Sequence edits to a minibinder against YtxJ

Target, the bacillithiol system redox-active protein YtxJ from Bacilli: MIEVSTENEWQEQVSHVMTPYLLFKHSTTCPISAGAYREVVRFDQRGELPIYLVKVIESRPLSLQLADVFHVPHASPQVILMNKGNPVWNTSHGRITEKNLLAAVSSVSNL

Starting minibinder, 68 residues: STEALVREIREIAREMTDPYDIQELLSIIDAVEELLESPVYSPRRTEELIRQMLRYARRIRAAARARQ

Here is the predicted structure of the unmutated complex.
Amino acid sequence: MIEVSTENEWQEQVSHVMTPYLLFKHSTTCPISAGAYREVVRFDQRGELPIYLVKVIESRPLSLQLADVFHVPHASPQVILMNKGNPVWNTSHGRITEKNLLAAVSSVSNL
Amino acid sequence: STEALVREIREIAREMTDPYDIQELLSIIDAVEELLESPVYSPRRTEELIRQMLRYARRIRAAARARQ
Repeated sequence: MIEVSTENEWQEQVSHVMTPYLLFKHSTTCPISAGAYREVVRFDQRGELPIYLVKVIESRPLSLQLADVFHVPHASPQVILMNKGNPVWNTSHGRITEKNLLAAVSSVSNL
Repeated sequence: STEALVREIREIAREMTDPYDIQELLSIIDAVEELLESPVYSPRRTEELIRQMLRYARRIRAAARARQ
């Protein structure tokens, strides 16, 4: 799992990626986001696709930019599945589970 | 009481003027409603989590005030 903190880092590392990846918007001070973090870490160990972490409080400008550009209403914790540079699925809060992540990623792989 | 905690979180949400802070507070309210609707935890544990969510909402309000 790769943390991205700034708009410049996003432009350099992620904005050009056209293959599937997960964007994880995480709040380090939110108790519900801690549970989601554990689920995402477990899923990342499967090595299915890249996962980029954005800390919503510490990296507020980047988090704002991503919600605006992708037209996905902000939530935290939130996971967004990206494919071909577009958001194709998202979920938030207690719905962020290893099972749900696998199901969403598998459906994109079958397309 | 749990009702009082939820009421304060909603009051904080109504104070927000920045659209991003509004969306974050709405996200908190959605999470709290999920906890109440699908009781995975004991009532005591649920109330403790909601109290922690109120502390988080208060931090967002404090940060918003500092930016103004």

The binder meets the target mainly through its second and third helices. Helix 2 runs from target R60, S63 and L64, along the target loop H74–S76, to target H93 and R95. Binder D18 and D21 form salt bridges with target R60, while helix 3 covers target S27 and T29–I32. All structures and outcomes here come from computational prediction, and none is measured at the bench. Each round edits the best design so far, called the reference.

Round 1 makes Y20→I and E24→A in helix 2. Binder Y20 lies against target R60, S63, L64 and H74 and hydrogen bonds to S63 and H74, while binder E24 hydrogen bonds to target H74 and S76. Predicted affinity decreases, and the starting design remains the reference. The variant cannot be placed reliably, perhaps because neither new side chain can form those hydrogen bonds.

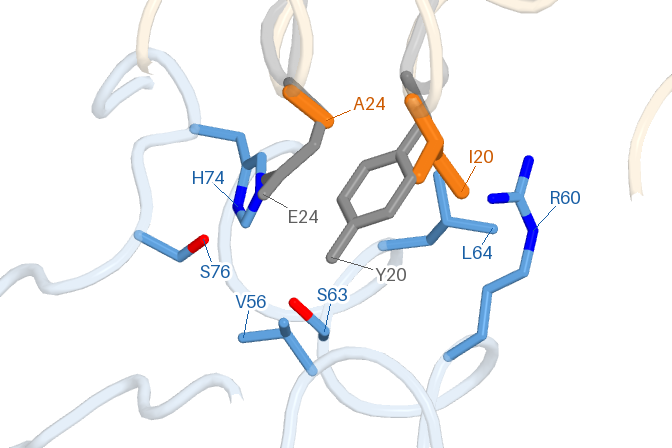
Y20→I and E24→A overlaid on the earlier pose near target R60, S63, H74 and S76, with old side chains gray, new ones orange and target residues blue. Dashes in these pictures mark polar contacts in a single prediction; the description keeps to bonds found in a majority of the models.

Round 2 introduces V6→R in helix 1 and P39→E in a loop, replacing residues with no steady target contact. Predicted affinity increases, and both edits are carried forward. The new residues do not engage the target either, so contacts leave the gain unexplained.

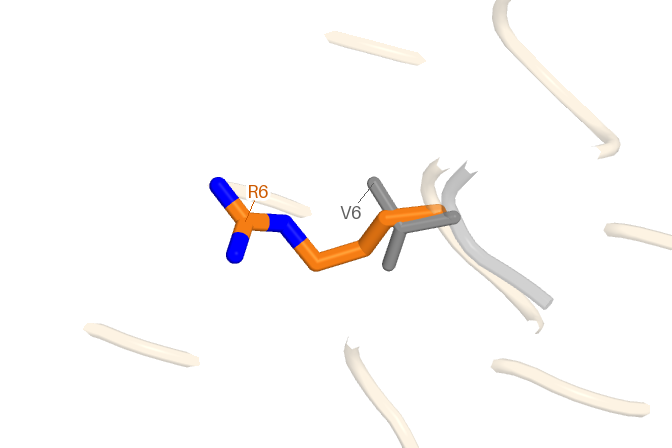
V6→R, with no target residue close enough to draw.

Round 3 tries Y20→L and E24→D, replacing the two binder residues that hydrogen bond to target S63, H74 and S76. Predicted affinity decreases sharply, and both edits are dropped. No dependable pose emerges. Leucine lacks the ring and hydroxyl, and aspartate keeps the charge with a shorter reach, so either could be responsible.

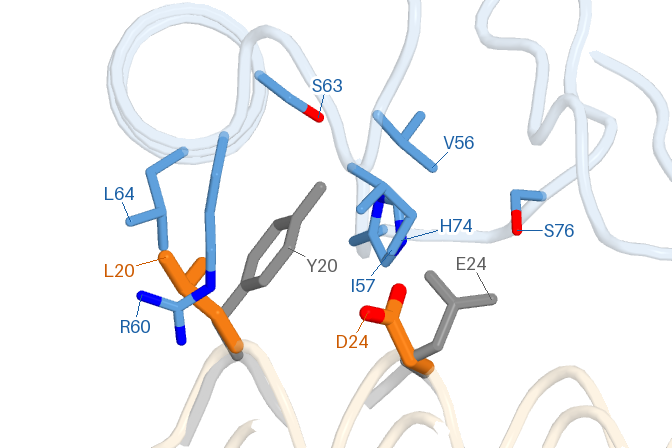
Y20→L and E24→D overlaid on the earlier pose beside target R60, L64, H74 and S76.

Round 4 combines Y20→L, E24→I and Y56→I. Besides the binder pair at target H74, this replaces a helix 3 tyrosine that hydrogen bonds to target S27 and rests on target T29 and C30. A large decrease in predicted affinity leaves the reference unchanged. The variant's placement is uncertain, plausibly because both contacting helices lose polar anchors and aromatic surface together.

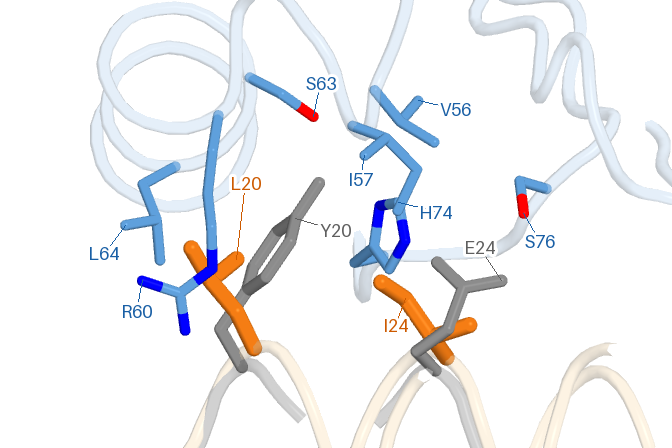
Y20→L and E24→I overlaid on the earlier pose near target S63, L64, H74 and S76.

Round 5 edits helix 3 with M53→I and Y56→N. Binder M53 covers target C30, P31 and I32, next to the contacts of binder Y56 with target S27, T29 and C30. Predicted affinity decreases greatly, and neither edit is kept. There is no trustworthy pose to inspect, but the shorter side chains may fail to span this patch.

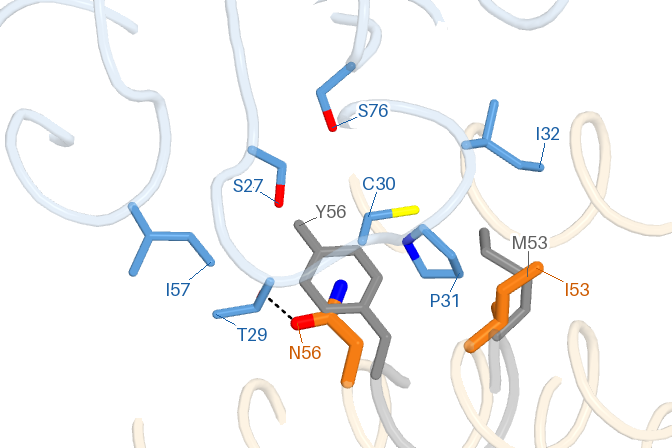
M53→I and Y56→N with target S27, T29, C30, P31 and I32.

Round 6 pairs L35→I with R67→D. Binder L35 touches target I32, and binder R67 lies against target R60 despite their shared positive charge. The result is a steep decrease in predicted affinity, so the reference stands. The binder has no well-defined position on the target. Any relief of charge repulsion may be outweighed by lost packing, or by the lower helix propensity of both replacements.

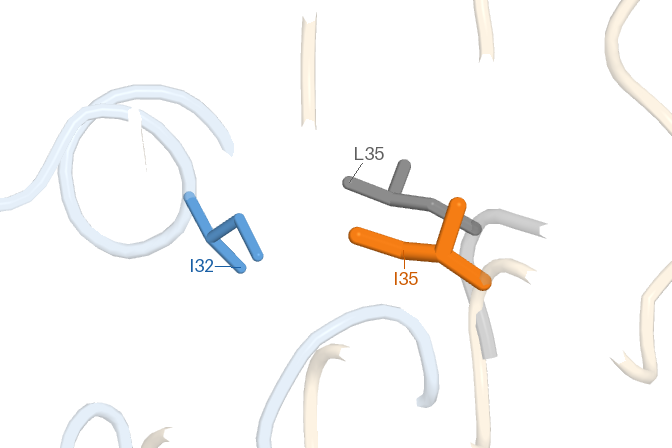
L35→I beside target I32.

Round 7 makes D18→Y, E24→N and D30→R. Binder D18 forms a salt bridge with target R60, binder E24 bonds to target H74 and S76, and binder D30 grazes target H93. Predicted affinity decreases strongly, and the edits are discarded. The pose is unresolved. Removing three acids and adding an arginine probably suits a site bearing target R60 and R95 poorly.

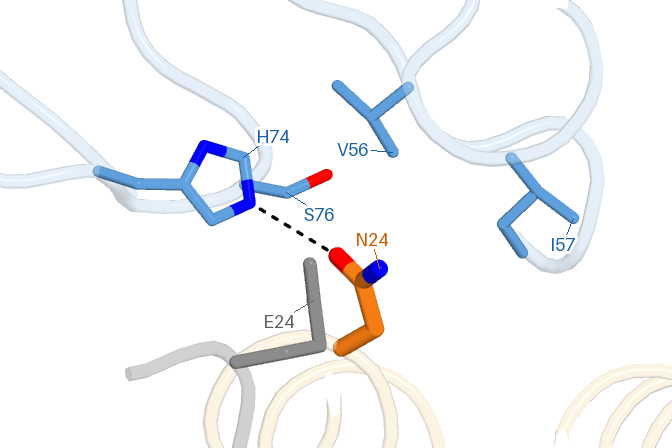
E24→N with target V56, I57, H74 and S76.

Round 8 tests Y20→F, E24→Y and Y56→F, replacing side chains that between them hydrogen bond to target S27, S63, H74 and S76. Predicted affinity decreases, leaving the reference in place. Both phenylalanines preserve the tyrosines' packing, and binder Y24 lies on target V56, I57, H74 and S76. All three positions lose their hydrogen bonds, however, and binder S27 loses its bond to the target S76 backbone. The added packing apparently does not repay these polar losses.

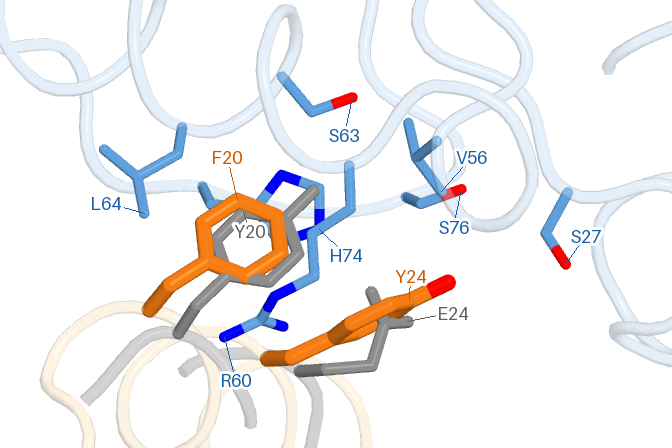
Y20→F and E24→Y among target V56, R60, S63, L64, H74 and S76.

Round 9 brings M53→L, Y56→E and R59→I. Binder M53 and Y56 cover target S27 and T29–I32, and binder R59 leans on target T29. This set decreases predicted affinity and is not retained. Binder L53 reaches only target I32, binder I59 hardly meets target T29, and binder E56 keeps the hydrogen bond to target S27 without the ring's packing. Binder E24 also loses its bond to target S76. Thinner coverage of the patch is a likely cause.

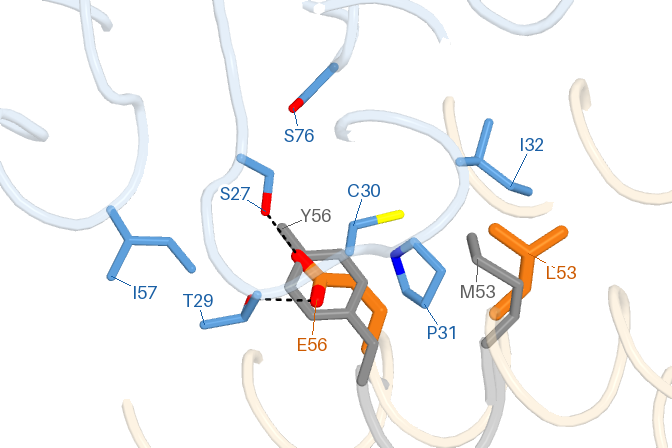
M53→L and Y56→E facing target S27, T29, C30, P31 and I32.

Round 10 makes L25→Q in helix 2 and R55→E in helix 3, where neither original residue consistently touches the target. Predicted affinity increases greatly, and the variant becomes the reference. The new side chains also lack steady contacts, so the interface offers no direct explanation. An effect on the binder's fold or overall charge is possible.

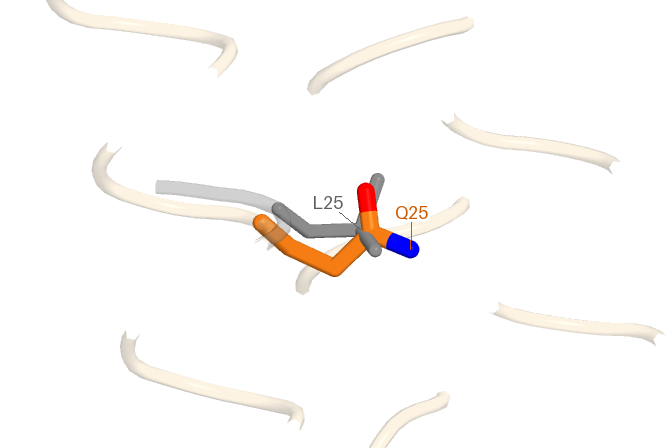
L25→Q, with no target residue within drawing distance.

Round 11 combines L26→K, D30→Q and I60→T. Binder L26 has no steady target partner, while binder D30 and I60 just brush target H93 and I57, respectively. An increase in predicted affinity brings all three into the reference. Binder Q30 now rests against target H93, binder K26 and T60 make no steady contact, and binder E34 loses a hydrogen bond to the target G94 backbone. The fuller histidine contact may help, although its contribution is not isolated.

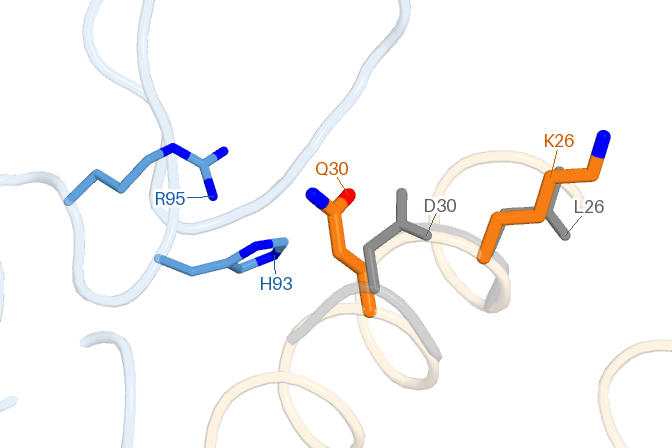
D30→Q and L26→K with target H93 and R95.

Round 12 tries S27→K and L35→F. Binder S27 sits against target A75 and hydrogen bonds to target H93 and the target S76 backbone, while binder L35 touches target I32. Predicted affinity decreases sharply, and the reference is retained. No reliable complex is obtained. Lysine may be too long for the serine's niche, though the bulkier phenylalanine could also interfere.

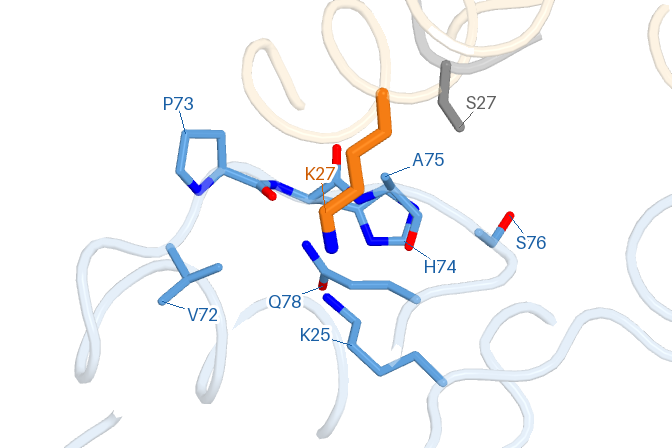
S27→K overlaid on the earlier pose near target H74, A75, S76 and Q78.

Round 13 makes Y20→F, Q30→D and Q52→L. Binder Y20 bonds to target S63 and H74, binder Q30 contacts target H93, and binder Q52 skims target P31. Predicted affinity decreases, so the set is rejected. Binder F20 gives up the hydrogen bonds but adds target V56 and I57, binder L52 settles on target P31, and binder D30 scarcely reaches target H93, which binder E34 now engages. Binder Q23 loses target P73 and its bond to the H74 backbone, and binder Y56 loses packing against target S27. These mixed changes single out no cause.

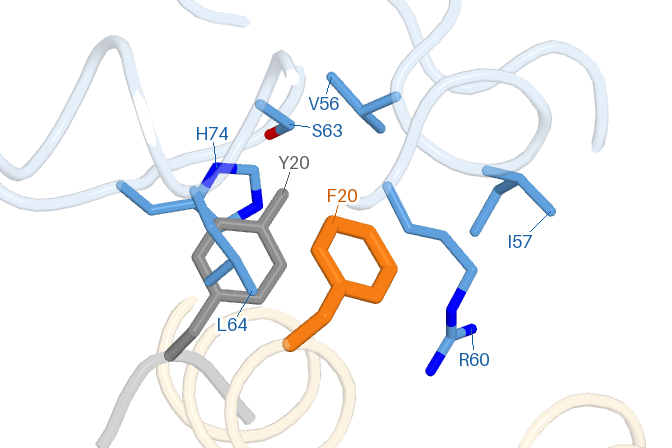
Y20→F among target V56, I57, R60, S63, L64 and H74.

Round 14 introduces Q30→Y, E34→D and R67→E. The original residues respectively touch target H93, form a salt bridge with target R95, and lie beside target R60. The decrease in predicted affinity is large, and none is kept. Binder Y30 still meets target H93 and binder E67 gains a salt bridge with target R60, but binder D34 loses contact and binder E24 loses its bond to target S76. Aspartate seems too short to reach target R95, a loss the new bridge may not offset.

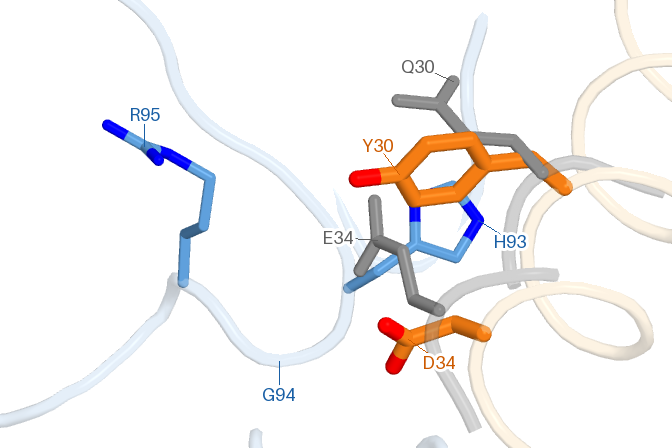
Q30→Y and E34→D beside target H93, G94 and R95.

Round 15 tests Q23→F and L49→F. Binder Q23 lies on target P73 and H74 and hydrogen bonds to the latter's backbone, while binder L49 lightly touches target P31. Predicted affinity decreases steeply, and the reference holds. Both rings pack against those same partners, but the backbone bond disappears, as does packing between binder Y56 and target S27. The lost bond or the added bulk may account for the decline.

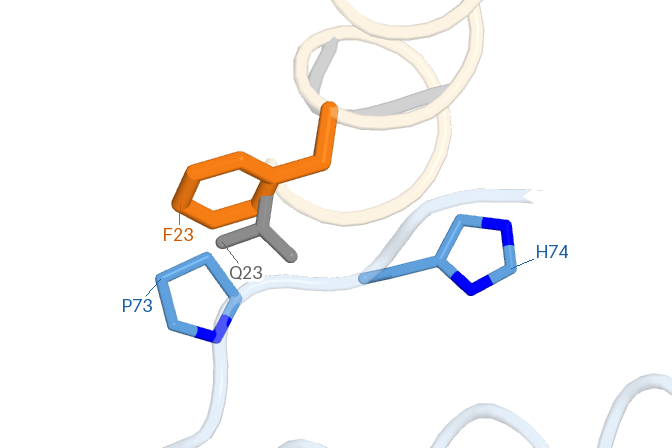
Q23→F against target P73 and H74.

Round 16 combines D18→Y, Q23→N and Q52→M. The old residues supply, in order, a salt bridge to target R60, contacts with target P73 and H74, and a marginal touch on target P31. Predicted affinity decreases greatly, and the edits are set aside. The binding geometry is uncertain. D18→Y also appears in round 7, which suggests that the salt bridge matters, but it is never tested alone.

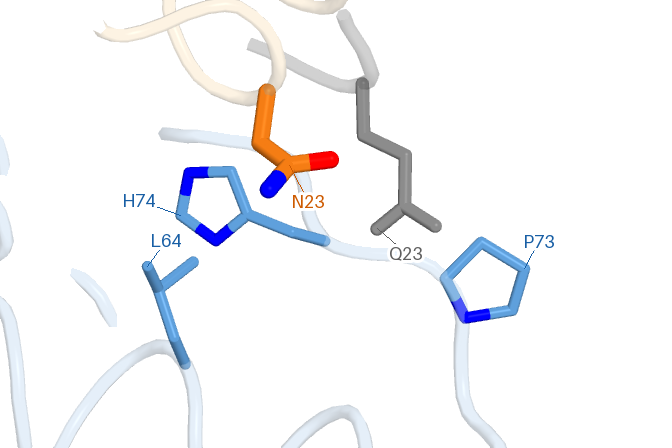
Q23→N with target L64, P73 and H74.

Round 17 makes Y20→F, Q52→L and T60→I. Binder Y20 contacts target R60, S63, L64 and H74, binder Q52 grazes target P31, and binder T60 has no steady partner. Predicted affinity increases, and all three are adopted. Binder F20 trades target H74 and its hydrogen bonds for the nonpolar target V56 and I57, binder L52 rests on target P31, and binder I60 makes no steady contact. Binder Q23, E34 and Y56 change contacts as in round 13. That variant differs only in having D30 and T60, so binder Q30, I60 or both appear to tip the balance.

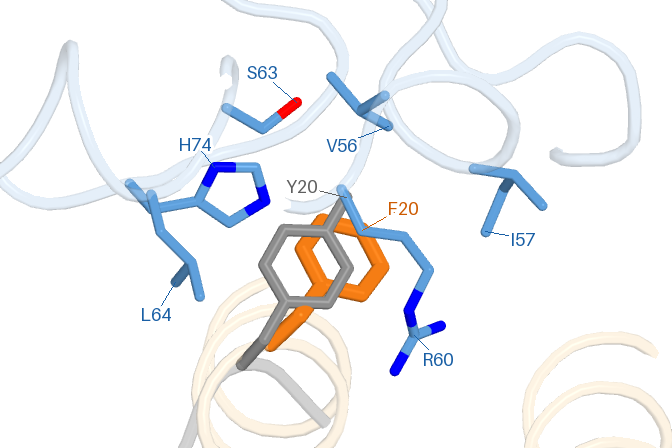
Y20→F with the old binder overlaid on the new pose, near target V56, I57, R60, S63, L64 and H74.

The round 17 design is the best overall, with a confidently modelled interface and a large increase in predicted affinity over the start. It carries V6→R, Y20→F, L25→Q, L26→K, D30→Q, P39→E, Q52→L and R55→E, with binder position 60 restored to isoleucine.

Final sequence: STEALRREIREIAREMTDPFDIQEQKSIIQAVEELLESEVYSPRRTEELIRLMLEYARRIRAAARARQ

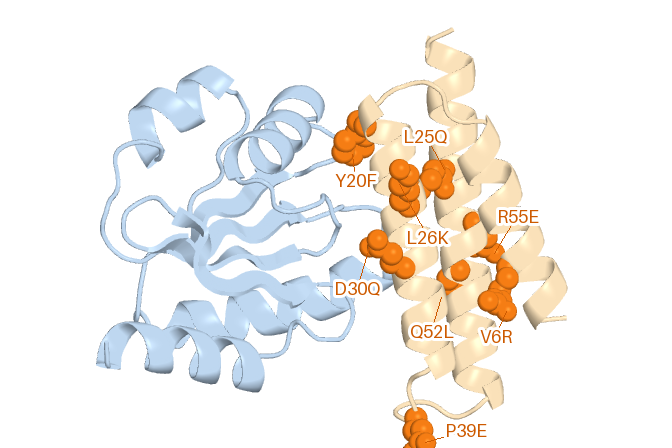
The final complex, with the target pale blue, the binder pale orange and side chains that differ from the start as orange spheres.

The predictions favor a binder that places acids at both ends of the site: D18 and D21 against target R60, and the long side chain of E34 against target H93 and R95. Between them, they favor an aromatic ring at binder position 20, where the hydroxyl is dispensable in at least one background, and hydrogen-bonding Q23, E24 and small S27 along the target H74–S76 loop. Binder Q30 and A31 suit target H93. Over target T29–I32, the preference is for broad nonpolar coverage from binder L35, L52, M53 and Y56, whose hydroxyl also reaches target S27.

Because every round changes several residues, these preferences are inferences. The predictions disfavor sets that remove or shorten those acids, make binder position 20 aliphatic, strip the ring from position 56, or add bulk at positions 23 and 27. They also reward changes outside the interface, where the largest gain accompanies binder Q25 and E55.